Biochemist: What is the target?

Structural biologist: A BolA family transcriptional regulator from Gammaproteobacteria, possibly just one domain of it. The binder is a nanobody, and its site spans a helix, a strand and neighbouring loops. Every structure and binding effect here is a computational prediction, with no measurement behind it.

Biochemist: These are the sequences, each numbered sequentially rather than by an antibody scheme.

Target: MTKDQIRDLIQAGLPNAQVDVRGDDGQHFEAVVICPDFAGKMPIAQHRMVYATLGDKMGRDIHALQLTTRAAP

Starting nanobody: QVKLQQSGGGLVQPGGSLRLSCAASESISKIIEGGWYRQAPGNQRELVATIDDGGTTTYADSVKGRFTISRDNAKNTVYLQMNNLEPGDTAVYYCNLETLGYGGKYVLYWGQGTQVTVSS

The two are predicted to dock like this:
Amino acid sequence: MTKDQIRDLIQAGLPNAQVDVRGDDGQHFEAVVICPDFAGKMPIAQHRMVYATLGDKMGRDIHALQLTTRAAP
Amino acid sequence: QVKLQQSGGGLVQPGGSLRLSCAASESISKIIEGGWYRQAPGNQRELVATIDDGGTTTYADSVKGRFTISRDNAKNTVYLQMNNLEPGDTAVYYCNLETLGYGGKYVLYWGQGTQVTVSS
Repeated sequence: MTKDQIRDLIQAGLPNAQVDVRGDDGQHFEAVVICPDFAGKMPIAQHRMVYATLGDKMGRDIHALQLTTRAAP
Repeated sequence: QVKLQQSGGGLVQPGGSLRLSCAASESISKIIEGGWYRQAPGNQRELVATIDDGGTTTYADSVKGRFTISRDNAKNTVYLQMNNLEPGDTAVYYCNLETLGYGGKYVLYWGQGTQVTVSS
């Protein structure tokens, strides 16, 4: 997968988010996801919302995903 | 860079036991959650077991009473003890670990998979 494909999947699943994805090896990626829907949630819950947008791509096309999640910029 | 190393798979007879290991290869601050998944040919990947930071575990109904997930925080390792194996347990087993590094970054890693084959 490409970083642009990952960004698009996250954005589709979290319409209110600002999403930046980096990665140049096609398997190891870093994402910053800023979403008001994260407000009041523990980091693990925020991460699970992002993982859900990626579905089965996690562990098949994405071997490592570093996440930064924030409710506001 | 942190990388997961899986081990412990192989060929076993019905009724046998195997222990799978999933170790982070670099130093991390802690494992937030570990999980085991499996996929047989032609099937979707299914959750087998999870263990969180507090040691709370979950299991798929198909493995309850036979499989035990555990963790060793000093070794940054998660284990799956598989007892009373059946041919239906034949699959590639994948681990994942959500980790927190000393730099405060959260990373979810997936292992490469290990084959478990239960056959007479």

How do they meet?

Structural biologist: The nanobody's CDR3 and the adjoining framework residue Trp110 run alongside the target's strand, pairing backbone to backbone with His63, Leu65 and Leu67. Nanobody side chains also reach the target's helix at His47, Arg48 and Tyr51, and its loop at Met58 to Arg60.

Biochemist: The first trial changes the nanobody's Tyr106 to Val and Val107 to Asn, both in CDR3. Tyr106 rests against target His47 and pairs with the Leu67 backbone, while Val107 touches Gln66. What is this likely to do to binding?

Structural biologist: Likely diminish it greatly. No reliable complex is predicted, so the starting design remains the incumbent. Losing the ring against His47 could matter, as could asparagine's poor fit to strands, but the two effects can't be separated.

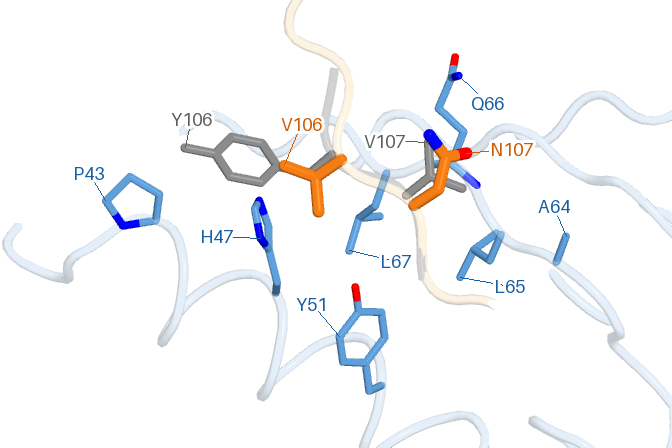
Tyr106 to Val and Val107 to Asn near target His47, Gln66 and Leu67, with old side chains gray, new ones orange and target residues blue. Here and below, any dashes link polar atoms that lie close in one sampled model; only those that persist from model to model count as bonds in the text.

Biochemist: Leu108, also in CDR3, sits against target Tyr51 and Met58 and hydrogen-bonds to the Leu65 backbone. Would Leu108 to Phe be a gain or a loss?

Structural biologist: A large predicted loss, with no dependable binding pose. Both residues are hydrophobic, so I suspect shape: a broad, rigid ring may not fit there without prying the paired backbones apart.

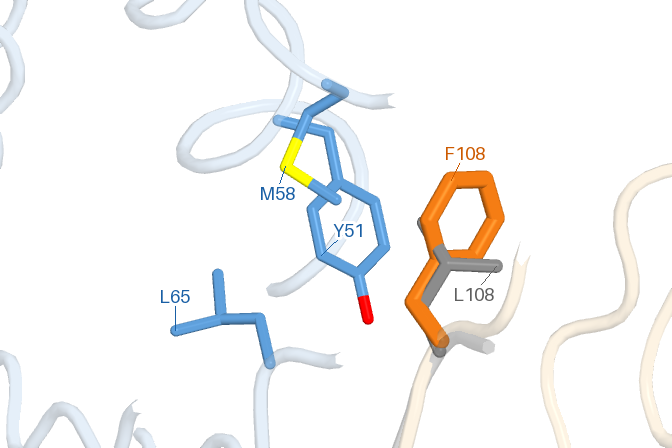
Leu108 to Phe beside target Tyr51, Met58 and Leu65.

Biochemist: Next come Leu108 to Met, in that same spot, and Tyr109 to Phe, where the tyrosine lies against target Ala64. Is that a stronger binder, a weaker binder or no change?

Structural biologist: A weaker binder, as modelled, so neither mutation is kept. Both positions retain their partners, and the nanobody's Gln1 even gains packing and a hydrogen bond with target His28. The contacts don't explain the decline.

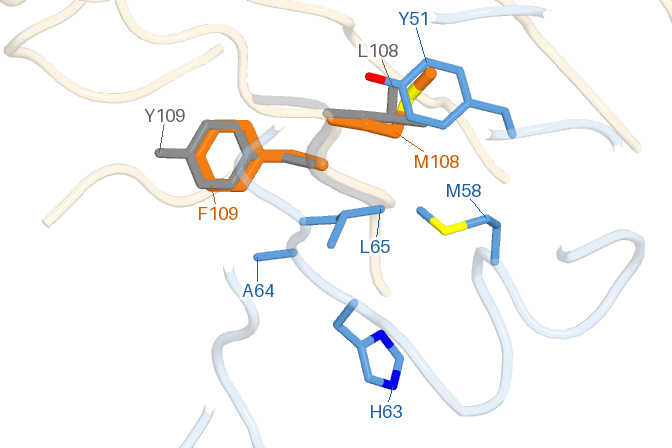
Leu108 to Met and Tyr109 to Phe near target Tyr51, Met58 and Ala64.

Biochemist: In CDR3, Lys105 and Val107 both touch target Gln66. What's your best estimate for Lys105 to Gln with Val107 to Thr: does it strengthen, weaken or preserve binding?

Structural biologist: It strengthens binding, by this estimate, and becomes the incumbent. Both new residues still meet Gln66, and Thr107 also reaches target Leu65. Neutral polar groups may suit a glutamine neighbour, and threonine keeps valine's strand-friendly branching. Neither mutation can take the credit alone.

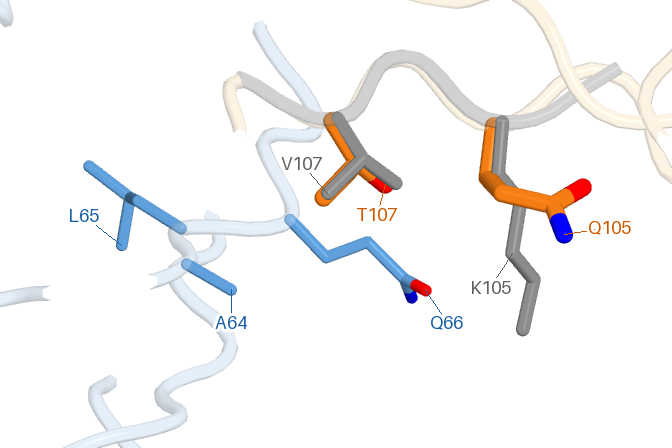
Lys105 to Gln and Val107 to Thr beside target Ala64, Leu65 and Gln66.

Biochemist: Now take Tyr106 to Phe and Tyr109 to Val, whose tyrosines contact target His47 and Ala64 respectively. Should we consider that a downgrade from the incumbent?

Structural biologist: Yes, a predicted downgrade, and it is set aside. Phe106 keeps His47 and the backbone pairing, and Val109 still touches Ala64. With the partners unchanged, the cause is unclear.

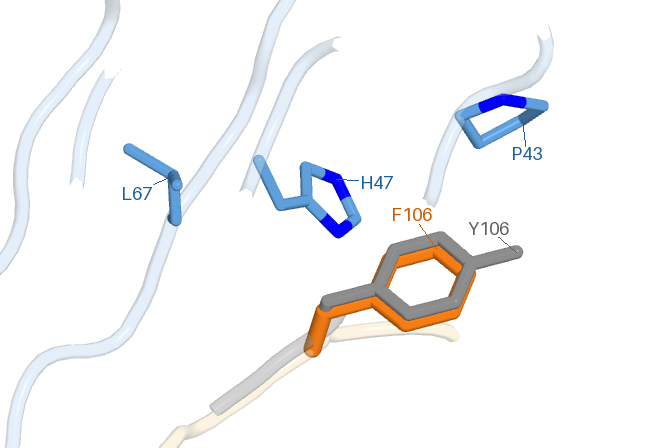
Tyr106 to Phe near target Pro43, His47 and Leu67.

Biochemist: Glu33, in CDR1, forms a salt bridge with target Arg48, and Thr107 lies against target Leu65 and Gln66. How would you rate Glu33 to Asp together with Thr107 to Val?

Structural biologist: Harmful, most likely, so the incumbent stays. Asp33 holds the salt bridge and adds contact with target Ile44, while Val107 keeps Gln66 but loses Leu65. That fits a preference for threonine at 107, though the shorter acid could also be responsible.

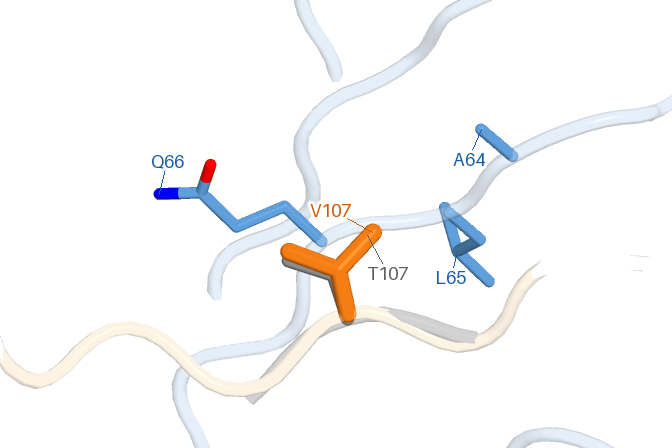
Thr107 to Val beside target Ala64, Leu65 and Gln66.

Biochemist: What are Glu33 to Phe and Gly103 to Asp likely to do? Glu33 has that bridge to target Arg48, and Gly103, in CDR3, has no lasting contact with the target.

Structural biologist: Likely enhance binding, and this is the new incumbent. The salt bridge goes, and Phe33 settles against Ile44 and Tyr51 on the target's helix. Covering those nonpolar surfaces may be worth more than an ion pair competing with water. Asp103 makes no consistent contact either, but I can't exclude an effect on the loop.

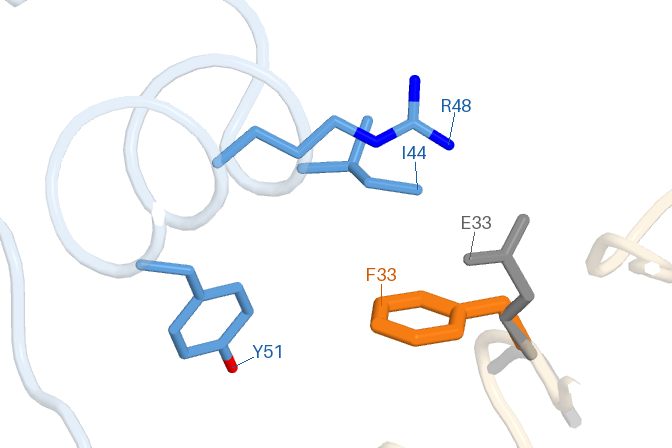
Glu33 to Phe near target Ile44, Arg48 and Tyr51.

Biochemist: So Phe33 covers target Ile44 and Tyr51, and Leu108 meets Tyr51 and Met58. Would Phe33 to Val with Leu108 to Ile be a gain or a loss?

Structural biologist: A severe loss in the prediction, which finds no convincing complex. Valine may be too short to span the helix patch, and isoleucine branches closer to the backbone than leucine does. Either could spoil the fit around Tyr51.

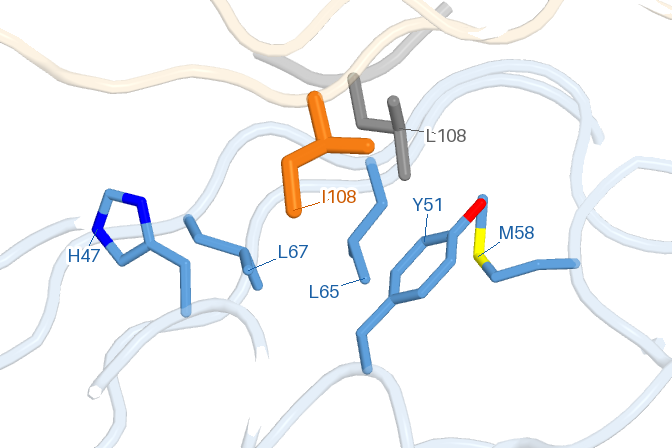
Leu108 to Ile among target His47, Tyr51, Met58 and Leu65.

Biochemist: At the same positions flanking target Tyr51, where would you place Phe33 to Tyr with Leu108 to Phe: stronger, weaker or unchanged?

Structural biologist: Much weaker, as computed, again without a trustworthy pose. Phe108 did that on its own earlier, so we learn little about tyrosine at 33.

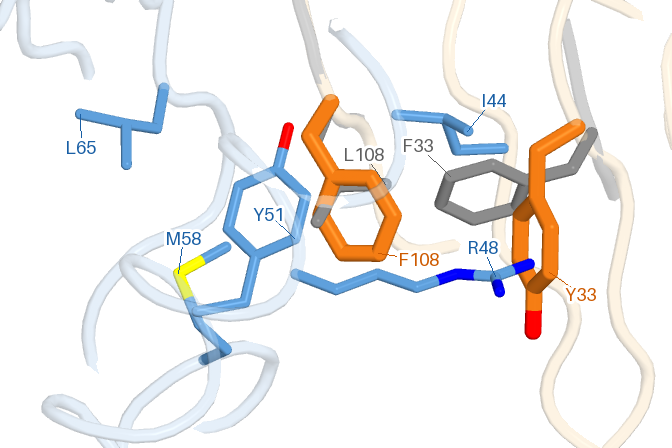
Phe33 to Tyr and Leu108 to Phe near target Ile44, Tyr51 and Met58.

Biochemist: Glu98, in CDR3, hydrogen-bonds to target His47 and Tyr51. Could you estimate whether Glu98 to Thr strengthens, weakens or preserves binding?

Structural biologist: It weakens binding sharply, by this estimate, leaving no well-defined complex. This is a lone mutation, so the effect belongs to position 98. Glutamate's long side chain ends in a carboxylate that can accept hydrogen bonds from both rings. Threonine probably can't reach them.

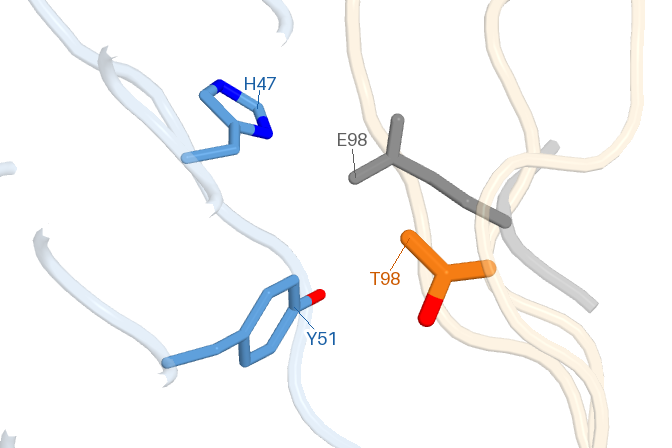
Glu98 to Thr beside target His47 and Tyr51.

Biochemist: Tyr106 still leans on target His47, and Leu108 on Tyr51 and Met58. Is Tyr106 to Glu with Leu108 to Phe a downgrade?

Structural biologist: Yes, a steep predicted downgrade, and the binding pose becomes uncertain. Glutamate might in principle pair with a histidine, but Phe108 could account for the whole result.

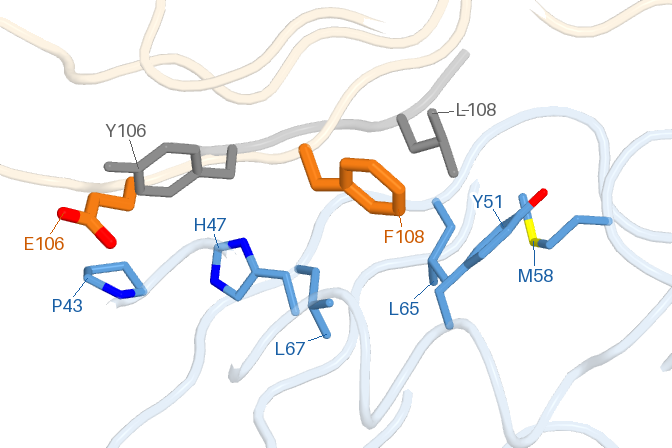
Tyr106 to Glu and Leu108 to Phe near target His47, Tyr51 and Met58.

Biochemist: Starting from those same contacts, rate Tyr106 to Gln with Leu108 to Phe.

Structural biologist: Very harmful, most likely, with no credible complex. Neither an acid nor a neutral amide at 106 rescues Phe108, and neither can be judged in its company.

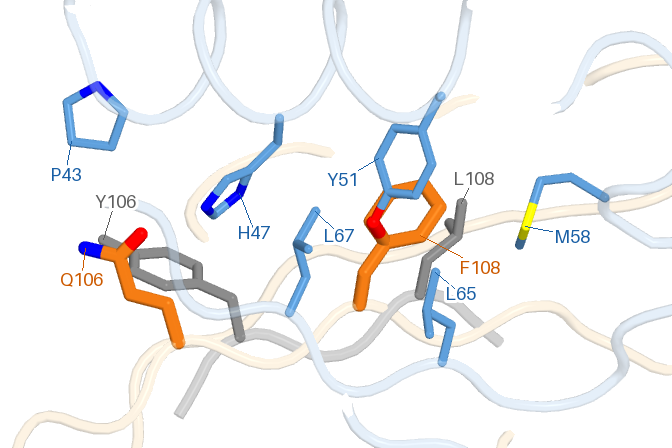
Tyr106 to Gln and Leu108 to Phe near target His47, Tyr51 and Met58.

Biochemist: Tyr109 lies against target Ala64. What is Tyr109 to Val, by itself, likely to do to binding?

Structural biologist: Likely enhance it, and the variant becomes the incumbent. Val109 keeps the Ala64 contact, while Thr107 no longer touches target Leu65, so that contact seems dispensable. The contacts don't explain the gain, but valine favors strands and may be large enough to cover an alanine. This also casts suspicion on Phe106 in the earlier pairing with Val109, although the background has since changed.

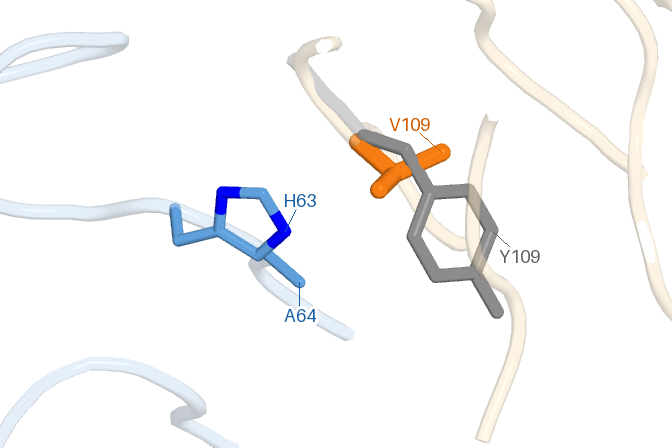
Tyr109 to Val beside target His63 and Ala64.

Biochemist: That leaves Thr107 touching target Gln66. Would Thr107 to Asp be a gain or a loss?

Structural biologist: A heavy predicted loss, with no secure pose. Aspartate is poorly suited to strands and adds a charge that is costly to shield from water. Both threonine and valine support a modelled complex, so branching near the backbone may matter here.

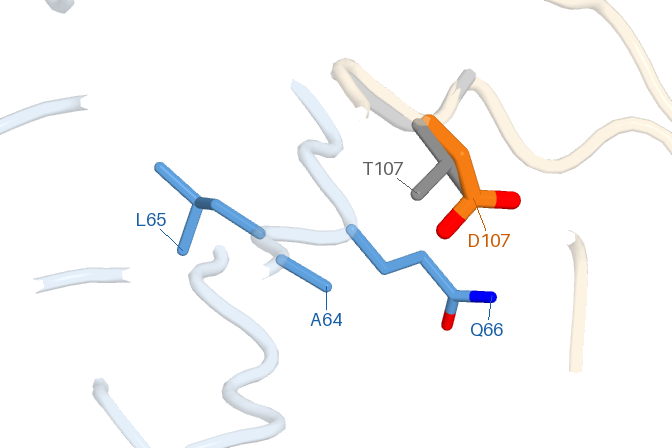
Thr107 to Asp beside target Ala64, Leu65 and Gln66.

Biochemist: Consider Tyr106 to His and Thr107 to Ser, next to target His47 and Gln66 respectively. Which bin: stronger, weaker or no change?

Structural biologist: A far weaker binder in the model, which can't place the nanobody reliably. Histidine offers a smaller, more polar ring, and serine lacks threonine's branch. Either might loosen the paired strand.

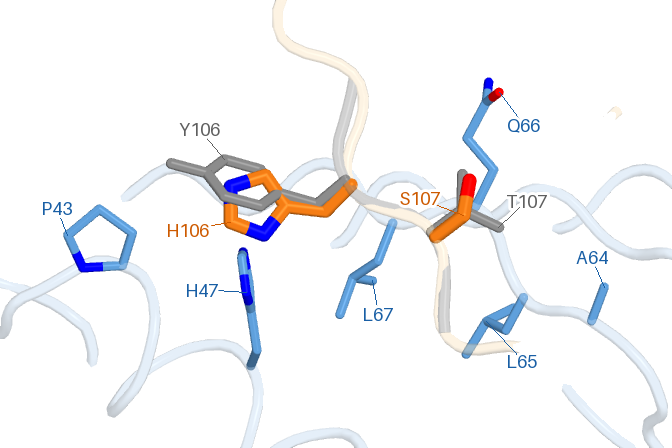
Tyr106 to His and Thr107 to Ser, laid onto the earlier design's pose, near target His47, Gln66 and Leu67.

Biochemist: What's your estimate for Tyr106 to Thr alone, where the tyrosine meets target His47 and the Leu67 backbone?

Structural biologist: It weakens binding greatly, by this estimate, and no clear pose survives. Threonine could make the same backbone bonds and is comfortable in strands, so the missing tyrosine side chain against His47 is the likely reason.

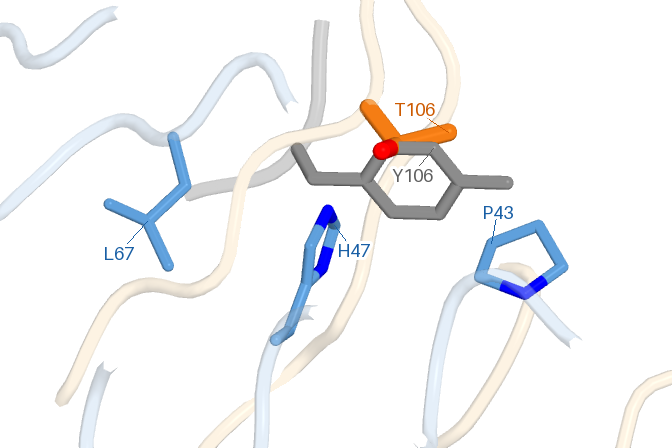
Tyr106 to Thr near target Pro43, His47 and Leu67.

Biochemist: Which design comes out best overall?

Structural biologist: The one carrying Glu33 to Phe, Gly103 to Asp, Lys105 to Gln, Val107 to Thr and Tyr109 to Val. It is predicted to bind far better than the start, with a confidently modelled interface in which Gln105 also hydrogen-bonds to target Thr68.

Final nanobody: QVKLQQSGGGLVQPGGSLRLSCAASESISKIIFGGWYRQAPGNQRELVATIDDGGTTTYADSVKGRFTISRDNAKNTVYLQMNNLEPGDTAVYYCNLETLGYDGQYTLVWGQGTQVTVSS

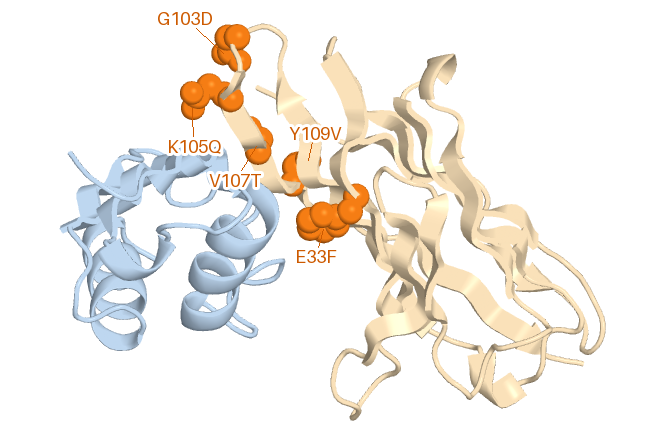
The whole final complex, with the target pale blue, the nanobody pale orange and side chains that differ from the start as orange spheres.

Biochemist: So what does this target want from a binder?

Structural biologist: The predictions favor a strand that pairs with its backbone through nanobody positions 106, 108 and 110. Along it, they favor tyrosine at 106 against target His47, leucine at 108 against Tyr51 and Met58, and a compact valine at 109 over Ala64. Trp110 covers target Met58 and Gly59, but was never varied. Glutamate at 98 supplies hydrogen bonds to the target's helix. Phenylalanine at 33 over target Ile44 and Tyr51 looks good, as do neutral polar Gln105 and Thr107 beside Gln66, though each arrived with another mutation.

The clearest things to avoid, in these predictions, are a bulky phenylalanine at 108, aspartate at 107, and shortening Glu98 or Tyr106 to threonine. Even conservative swaps at 106 and 108 appeared only in designs predicted to bind less well.